The target is phosphocarrier protein HPr from Christensenella, and the binder is a nanobody.

Target sequence, numbered from its first residue: MICKTMKIKNNVGLHARPVSVIAAEAQKYCSEISLKHGCDAVSAKSSVKLLSLCVGAGHTVELICDGPDEKIAMEQLTKVFEHINEEN
Starting nanobody, also numbered straight along the chain rather than by an antibody scheme: QVQLVESGGGLVQAGGSLRLSCTASGYTYGINAMAWYRQAPGKERELVAAISITMIKHYADSVKGRFTISRDNTKNTVSLQMDSLKPEDTAVYYCNALARNEARPRLEDFWGQGTQVTVSS

Computed backbone of the complex, before any changes:
């Protein structure tokens, strides 16, 4: 299990496009992949569940990868979040 | 306990329109997201469209430009306007809500019973 804390730096938070990109990438891996915001943790493989976290700009989330491919999953998803944070 | 009541399914000819509606009751807090899923015989349930409490919308590629999701936060009603219907849209459509259960303060899935949509050629 690998955990990494991230800050959402884009102007709008986890809107439709970010959640679609996160879910599509997460679905590539066998590991369980979760995103935690506050007291809520949901599967990152579901765009609807990601939307339900209501993550806004400047909010902090925890990415959790747990499974046989957890290292590559964490590495690739970290890049996805970096891309999201580079968009204004 | 959150309960979902669906309406609007039925039989329609290809190219026609239907409007699905789902009203949530029994919630203690706001409903973080509402969605429509569908399941055709022999297939897995798939997301059609979703809308957050802050009105952020998400659509499956297969329905973009044809379906419109909307939400009334005052009534906690989600609607799906389905235009330019195709036979491949034939499925049971399920309303979904992500909300907190009164007994446990974490997000849970709640599901309607489903409504049949049949599009004839």
């Amino acid at each position: 299990m690998i955990c990494k804390t991230m800050k959402i730096k884009n102007n709008v938070g986890l809107h439709a496009r970010p959640v679609s990109v996160i879910a599509a990438e997460a679905q590539k891996y066998c590991s369980e992949i979760s995103l935690k915001h506050g007291c809520d943790a949901v599967s990152a493989k579901s765009s609807v569940k990601l939307l339900s976290l209501c993550v806004g700009a400047g909010h902090t989330v925890e990415l959790i990868c747990d499974g046989p491919d957890e290292k590559i999953a964490m590495e690739q998803l970290t890049k996805v979040f970096e891309h999201i944070n580079e968009e204004n | 306990q959150v309960q979902l009541v669906e309406s609007g399914g039925g039989l329609v000819q290809a190219g026609g329109s239907l409007r699905l509606s789902c009203t949530a009751s029994g919630y203690t807090y706001g409903i973080n997201a509402m969605a429509w899923y569908r399941q055709a015989p022999g297939k897995e349930r798939e997301l059609v469209a979703a809308i957050s409490i802050t009105m952020i919308k998400h659509y499956a590629d297969s329905v973009k430009g044809r379906f419109t999701i909307s939400r009334d936060n005052t009534k906690n009603t989600v609607s799906l306007q389905m235009d330019s219907l195709k036979p491949e849209d034939t499925a049971v459509y399920y309303c979904n809500a992500l909300a907190r259960n009164e007994a446990r303060p974490r997000l849970e899935d709640f599901w309607g019973q489903g409504t049949q949509v049949t599009v004839s050629s």

Every structure and every outcome described here is computed, not measured; no experiment has tested them, and whether any of these designs really binds is unknown.

## Candidate 1: I56Y

The first edit to the starting design, which serves as the baseline, is I56Y in CDR2. It is expected to hurt. In the baseline, I56 packs against H15 and L51 of the target, a compact greasy side chain resting partly on another one. The tyrosine that replaces it cannot be placed with confidence, so its contacts are unknown. A likely reason is size: the ring is bulkier than isoleucine and carries a polar hydroxyl. The baseline keeps I56.

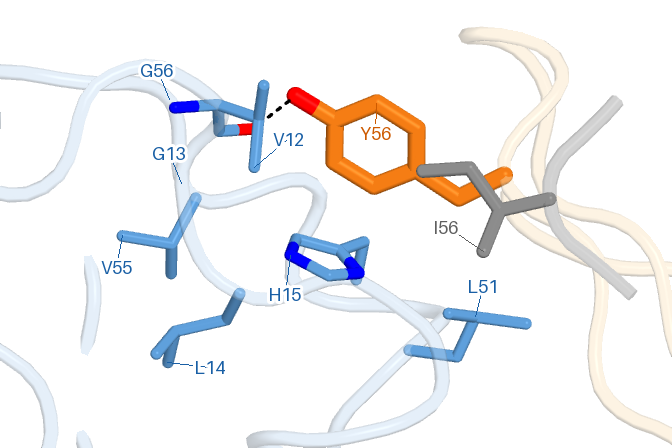
Close-up of I56Y, with the old side chain in gray, the new one in orange and target residues including H15 and L51 in blue. These views use one predicted model apiece and draw its polar contacts as dashes; some don't hold up in repeat predictions, and the text doesn't count them.

## Candidate 2: H58R

Also in CDR2, this candidate carries H58R. It scores below the baseline. H58 hydrogen-bonds to two small polar residues of the target, S20 and S47. The model gives no reliable position for the arginine, so nothing shows whether it could replace those bonds. Arginine is longer than histidine and fully charged, which may make it hard to settle here. H58 stays.

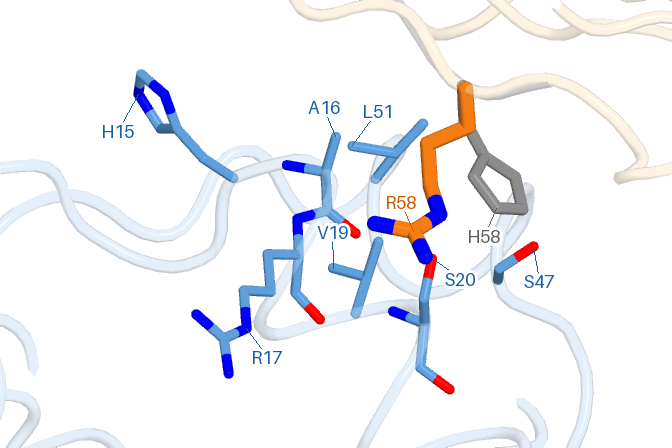
Close-up of H58R, the variant laid onto the earlier design's pose, with target residues including A16, S20 and S47.

## Candidate 3: S52N and I56V

Two CDR2 edits come together here, S52N and I56V. The pair scores above the baseline, and both are carried forward. The binder's S52 only packs on the target's L51. N52 keeps that contact, adds packing on C54, and its side chain hydrogen-bonds to the backbone of L51. V56 holds the same two neighbors as isoleucine did, H15 and L51. The new contacts all belong to N52, whose larger amide side chain probably offers more to hold on to, but this candidate alone cannot divide the credit.

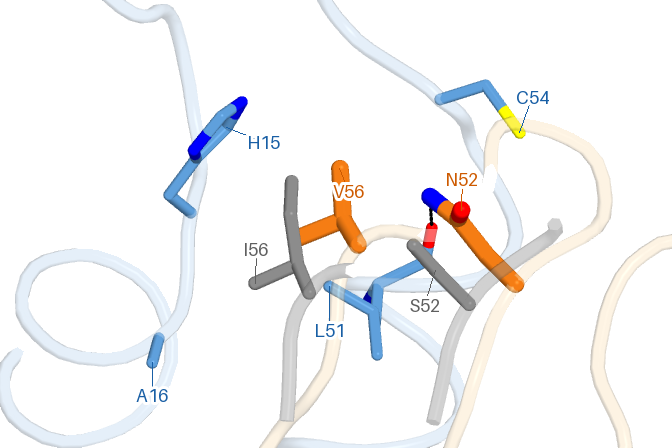
Close-up of S52N and I56V, with target residues H15, A16, L51 and C54.

## Candidate 4: V56S and R106F

The baseline now has N52 and V56. This candidate changes V56S in CDR2 and R106F in CDR3, and the combination is expected to hurt. V56 packs on the target's H15 and L51; S56 makes only marginal contact with either. R106 starts with faint contacts to E32, S34, C39, A41 and S43, of which F106 keeps just the one to A41. Nearby, the binder's H58 also stops packing on A16. Serine is small and polar, so it is probably a poor partner for L51, though the share owed to each edit is unclear. Neither is kept.

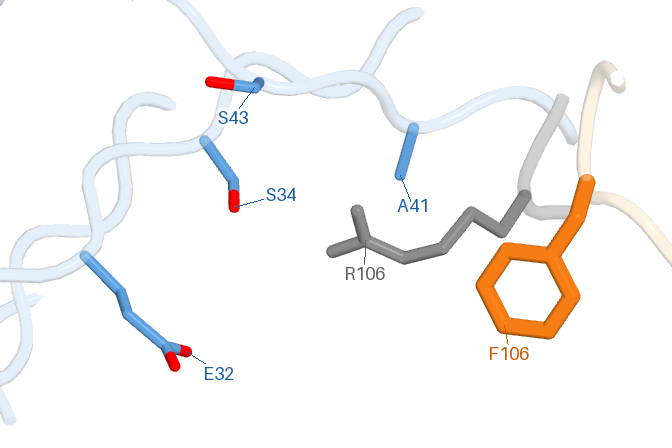
Close-up of R106F, with target residues E32, S34, A41 and S43.

## Candidate 5: D109W

A single CDR3 edit, D109W, is made to the same baseline. It scores below. D109 forms a salt bridge with K49 of the target, a direct pairing of opposite charges. W109 packs on G67 instead, and the whole binder is predicted to sit differently. Tryptophan has no charge to offer K49, which may be why the original arrangement is not held. D109 remains.

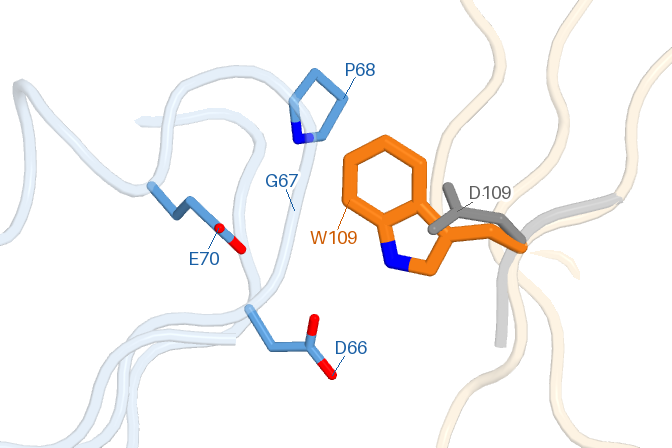
Close-up of D109W, the old binder laid onto the new pose, with target residues D66, G67, P68 and E70.

## Candidate 6: L98W and L107F

Both edits here, L98W and L107F, put aromatic rings into CDR3. Together they score far below the baseline. L98 packs on the target's V48, K49 and S52, while L107 packs on D40, V42 and S52. Neither ring can be placed with confidence. The added bulk may be more than this surface accommodates, but the pair does not reveal which ring matters more. Both leucines stay.

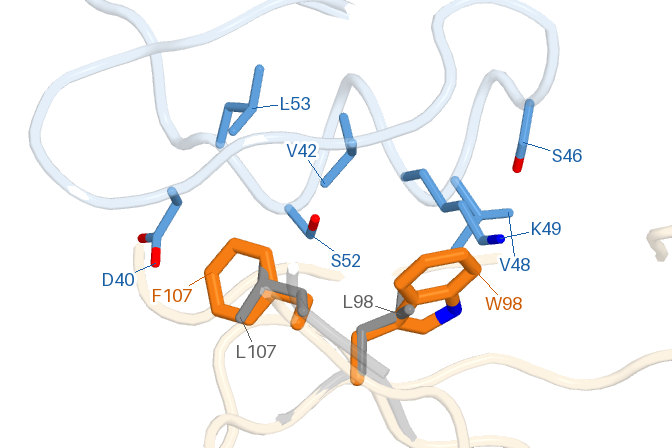
Close-up of L98W and L107F, the variant laid onto the earlier design's pose, with target residues including D40, V42, V48 and S52.

## Candidate 7: L98I

This candidate makes one CDR3 edit, L98I. It scores above the baseline and is carried forward. The isoleucine packs on the same three target residues as the leucine, V48, K49 and S52. The one visible gain lies elsewhere: the binder's Y37 now packs on the target's V48. Leucine and isoleucine are equally greasy and nearly the same size, so the shape of the side chain may matter, but the contacts explain the improvement only in part.

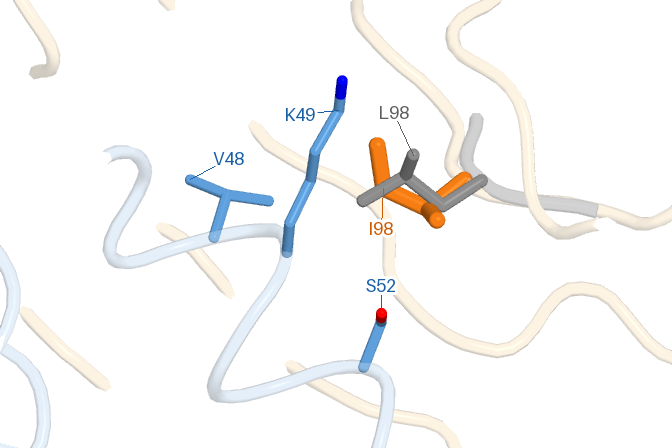
Close-up of L98I, with target residues V48, K49 and S52.

## Candidate 8: N96H and R100G

With N52, V56 and I98 in the baseline, two more CDR3 positions change, N96H and R100G. The result is expected to hurt badly. N96 has only a slight contact with the target's V48, and H96 has the same. R100 forms a salt bridge with D40; G100 has no lasting contact with the target. Y37 loses its packing on V48, and H58 its hydrogen bond to S20. Glycine has no side chain to answer the charge on D40, a plausible part of the loss, though N96H cannot be cleared. The baseline is unchanged.

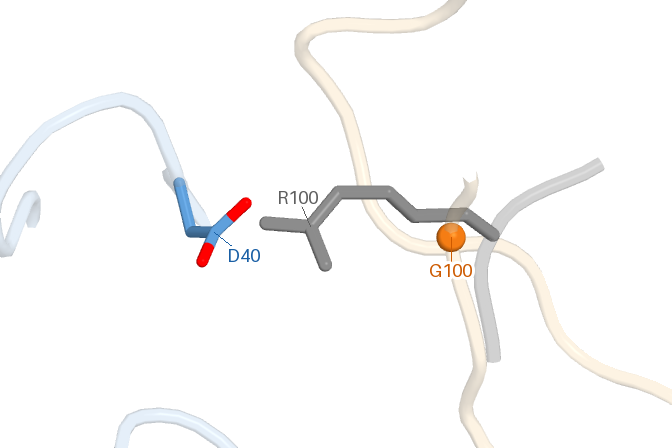
Close-up of R100G, with target residue D40.

## Candidate 9: N52D and D109T

N52D in CDR2 is joined by D109T in CDR3. This candidate scores far below the baseline. N52 bonds to the backbone of L51 and packs on L51 and C54, while D109 pairs with K49. Neither replacement has a trustworthy position. Threonine is uncharged and cannot keep the salt bridge, which probably contributes; how much N52D adds is not separable here. N52 and D109 are retained.

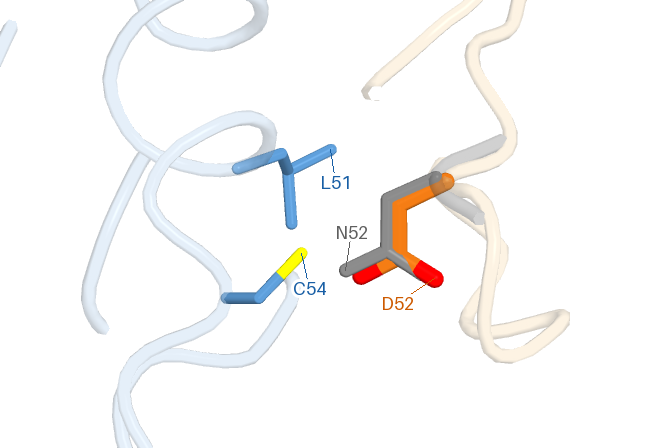
Close-up of N52D, with target residues L51 and C54.

## Candidate 10: V56A and R100G

The edits are V56A in CDR2 and R100G in CDR3, and they are expected to hurt. A56 still packs on the target's H15 but no longer on L51. G100 leaves D40 without its salt bridge, and H58 loses its hydrogen bond to S20. Both new residues are smaller than the ones they replace, so the likely cost is lost contact, with no way to apportion it. V56 and R100 stay.

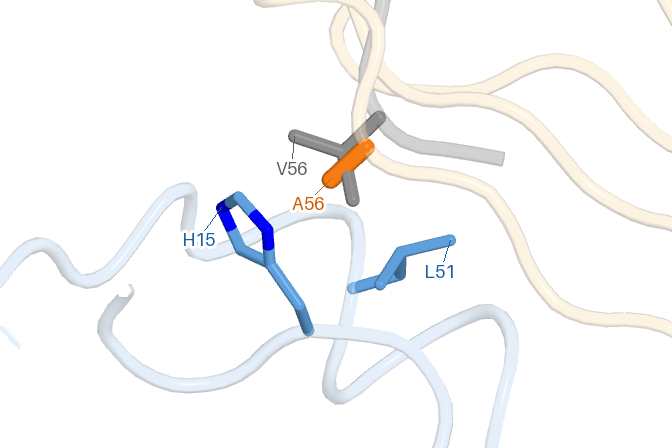
Close-up of V56A, with target residues H15 and L51.

## Candidate 11: N52D and R106K

Here N52D is paired with R106K in CDR3. The outcome is far below the baseline. D52 still packs on the target's L51, but the hydrogen bond to that residue's backbone and the packing on C54 are gone. R106 barely meets A41 to begin with, and K106 has no steady contact at all. Exchanging a neutral amide for a negative charge may suit this spot poorly, though R106K came along with it. Neither edit is adopted.

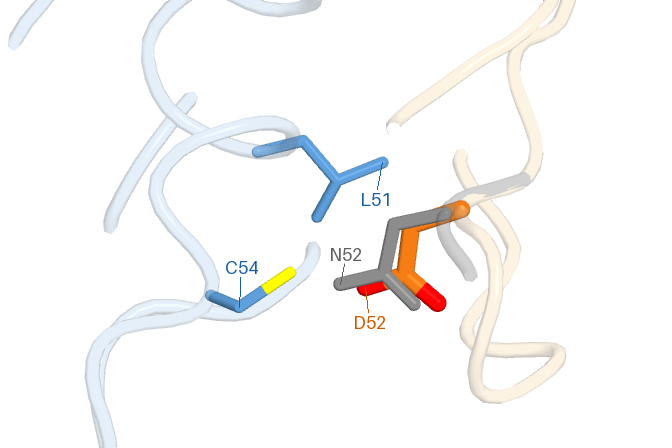
Close-up of N52D, with target residues L51 and C54.

## Candidate 12: N52S

N52S is made alone, returning this position to the residue of the starting design. It scores below the baseline. S52 keeps its packing on the target's L51 but loses both the hydrogen bond to the L51 backbone and the packing on C54. With nothing else changed, the drop can be assigned to this position: asparagine is predicted to be better than serine, probably because its larger amide side chain makes the extra contacts. N52 stays.

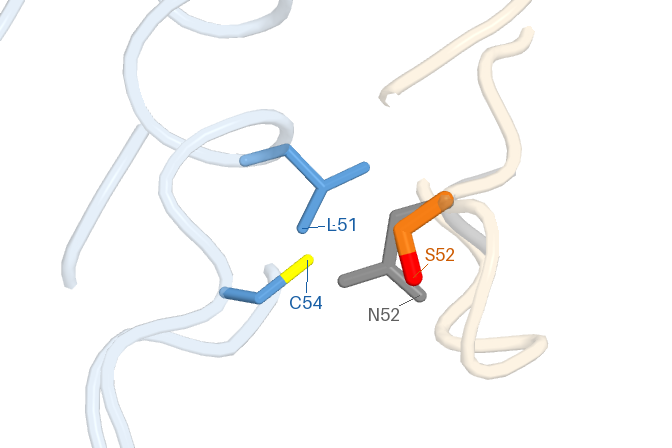
Close-up of N52S, with target residues L51 and C54.

## Candidate 13: V56R and L107N

V56R in CDR2 and L107N in CDR3 each put a polar side chain in place of a greasy one. The pair is expected to hurt. R56 leaves H15 and L51 to pack on the target's V12 and hydrogen-bond to its backbone. N107 holds on to V42 but not D40. The binder's T54 gains packing on C54, while N32 loses its hydrogen bond to the backbone of S52. New contacts form, then, but they probably do not repay the greasy packing given up. The baseline stands.

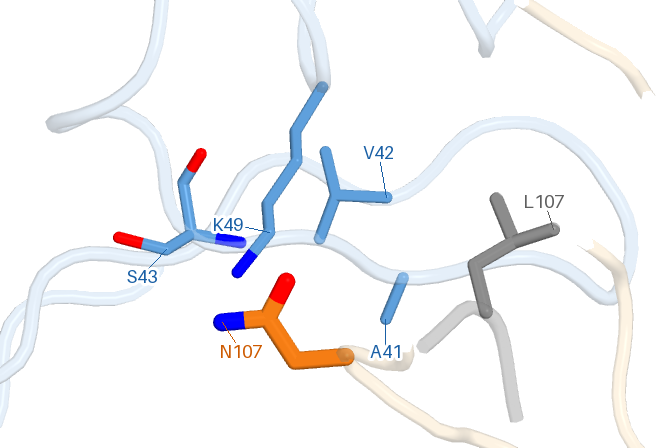
Close-up of L107N, the old binder laid onto the new pose, with target residues A41, V42, S43 and K49.

## Candidate 14: A33E and R100E

This candidate combines A33E in CDR1 with R100E in CDR3. It scores far below the baseline. A33 packs on the target's S52, and R100 pairs with D40. Neither glutamate can be placed reliably. At position 100 the charge is reversed, so a negative side chain would now face the negative D40, a likely source of repulsion. What A33E adds is unknown. Both original residues remain.

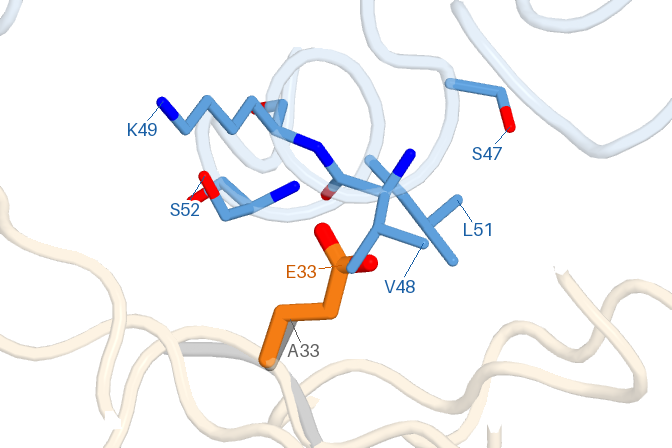
Close-up of A33E, the variant laid onto the earlier design's pose, with target residues including V48, L51 and S52.

## Candidate 15: N32G and L107F

N32G in CDR1 accompanies L107F in CDR3, and the result scores below the baseline. N32 packs on the target's S52 and hydrogen-bonds to its backbone; G32 barely meets it. F107 keeps L107's contacts with D40 and V42 and adds S52. A33 also gains, packing on V48 and bonding to S52 through its own backbone. Those gains evidently do not compensate in the prediction, perhaps because glycine has no side chain to make the bond N32 made. Neither edit is kept.

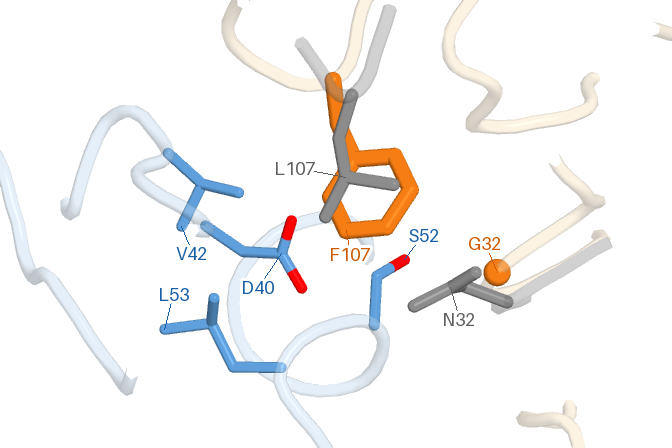
Close-up of N32G and L107F, with target residues D40, V42, S52 and L53.

## Candidate 16: I98L and D109N

Two CDR3 edits, I98L and D109N, are expected to hurt. The binder is predicted to sit differently on the target: L98 has only slight contact with D66, G67 and P68 instead of packing on V48, K49 and S52, and N109 finds no steady partner. Leucine made the usual contacts in the starting design, so it is not incapable of them. Asparagine lacks the charge that pairs with K49, which may help explain the shift. I98 and D109 stay.

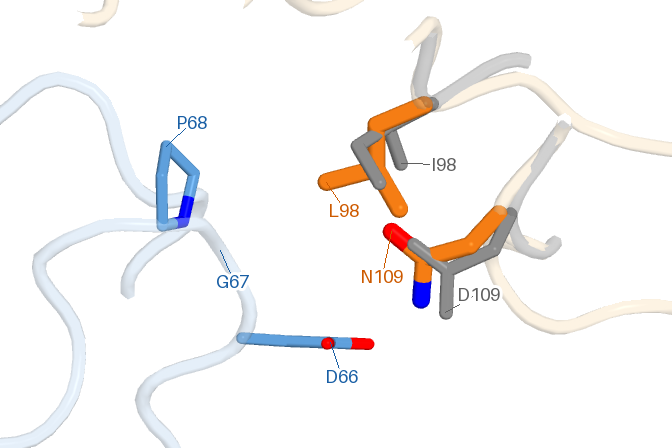
Close-up of I98L and D109N, the old binder laid onto the new pose, with target residues D66, G67 and P68.

## Candidate 17: V56I and H58L

Both edits are in CDR2: V56I, which restores the starting residue, and H58L. Together they score above the baseline, and both are carried forward. I56 packs on H15 and L51, just as V56 did. H58 packs on the target's A16 and hydrogen-bonds to S20; L58 gives up that bond but packs on A16 and S47. A greasy side chain probably suits A16 well, though the two edits cannot be told apart.

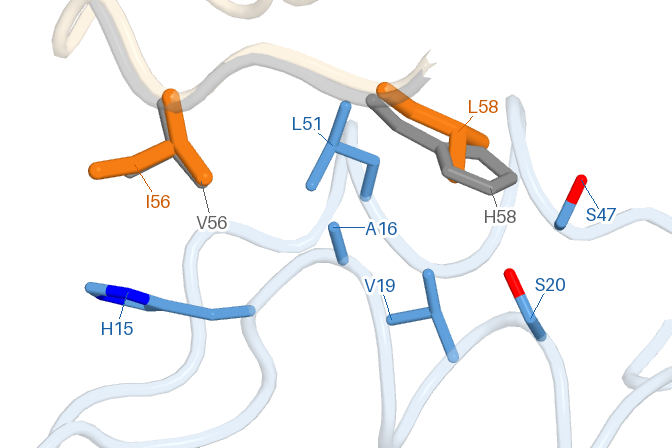
Close-up of V56I and H58L, with target residues including H15, A16, S47 and L51.

## Candidate 18: A33T and R100L

The baseline now holds N52, I56, L58 and I98. The edits are A33T in CDR1 and R100L in CDR3, and the pair scores far below it. T33 gains a hydrogen bond to the target's S52, where A33 had only packed. L100 barely touches D40, and the salt bridge is gone. A35 no longer packs on V48, nor L107 on V42. Leucine cannot answer D40's charge, a probable part of the cost, though A33T may share it. The baseline is unchanged.

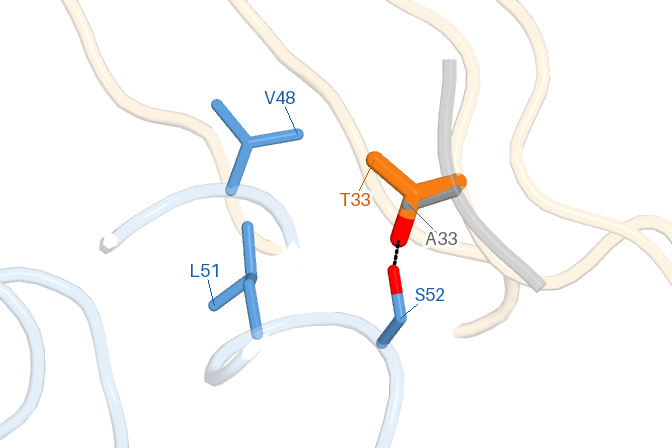
Close-up of A33T, with target residues V48, L51 and S52.

## The final design

The best design overall is the one from candidate 17. It differs from the start by S52N, H58L and L98I, with position 56 back to isoleucine, and it is predicted to be far better than the starting nanobody.

Final sequence: QVQLVESGGGLVQAGGSLRLSCTASGYTYGINAMAWYRQAPGKERELVAAINITMIKLYADSVKGRFTISRDNTKNTVSLQMDSLKPEDTAVYYCNAIARNEARPRLEDFWGQGTQVTVSS

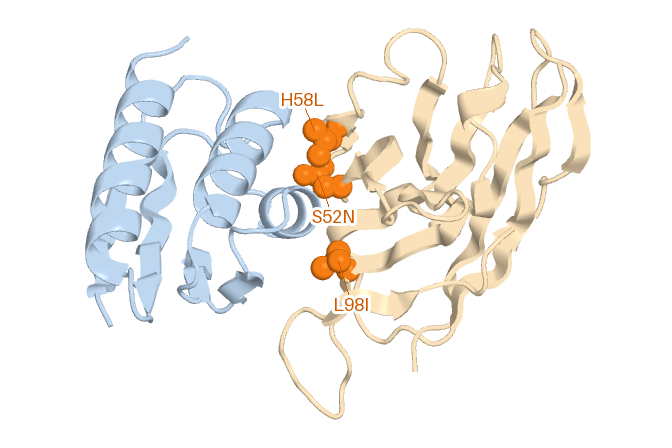
The whole final complex, target in pale blue and binder in pale orange, with the side chains that differ from the start as orange spheres.

## What this target wants from a binder

The predictions favor a greasy center framed by two salt bridges. On the target, the center is V48 and L51, with S52 beside them. At binder position 98, isoleucine is favored over leucine, a comparison made cleanly by a single edit; tryptophan fared badly, but only alongside another change. Position 56 favors isoleucine or valine against H15 and L51. Tyrosine hurt there on its own, and serine, alanine and arginine all appeared in losing pairs. Position 107 is best left as leucine, since phenylalanine and asparagine did not help in the pairs tried.

The charges need their opposites: a positive side chain at position 100 for D40, and a negative one at 109 for K49. Every replacement at either position scored lower. Only D109W was tested alone, so the case for R100 is consistent but less direct.

Position 52 favors asparagine, which reaches the L51 backbone. Serine is worse by itself, and aspartate came with large losses in both of its pairs. Position 58 appears to accept leucine against A16 and S47, although that gain arrived together with V56I; arginine is disfavored. In CDR1, asparagine at 32 and a small alanine at 33 are the safer choices, on evidence from paired edits only. A35, L47 and A50 all pack on V48 but were never varied, so their best side chains remain open.

What the predictions advise against is removing or reversing the charges at 100 and 109, placing polar groups at 56, and adding bulk at 98.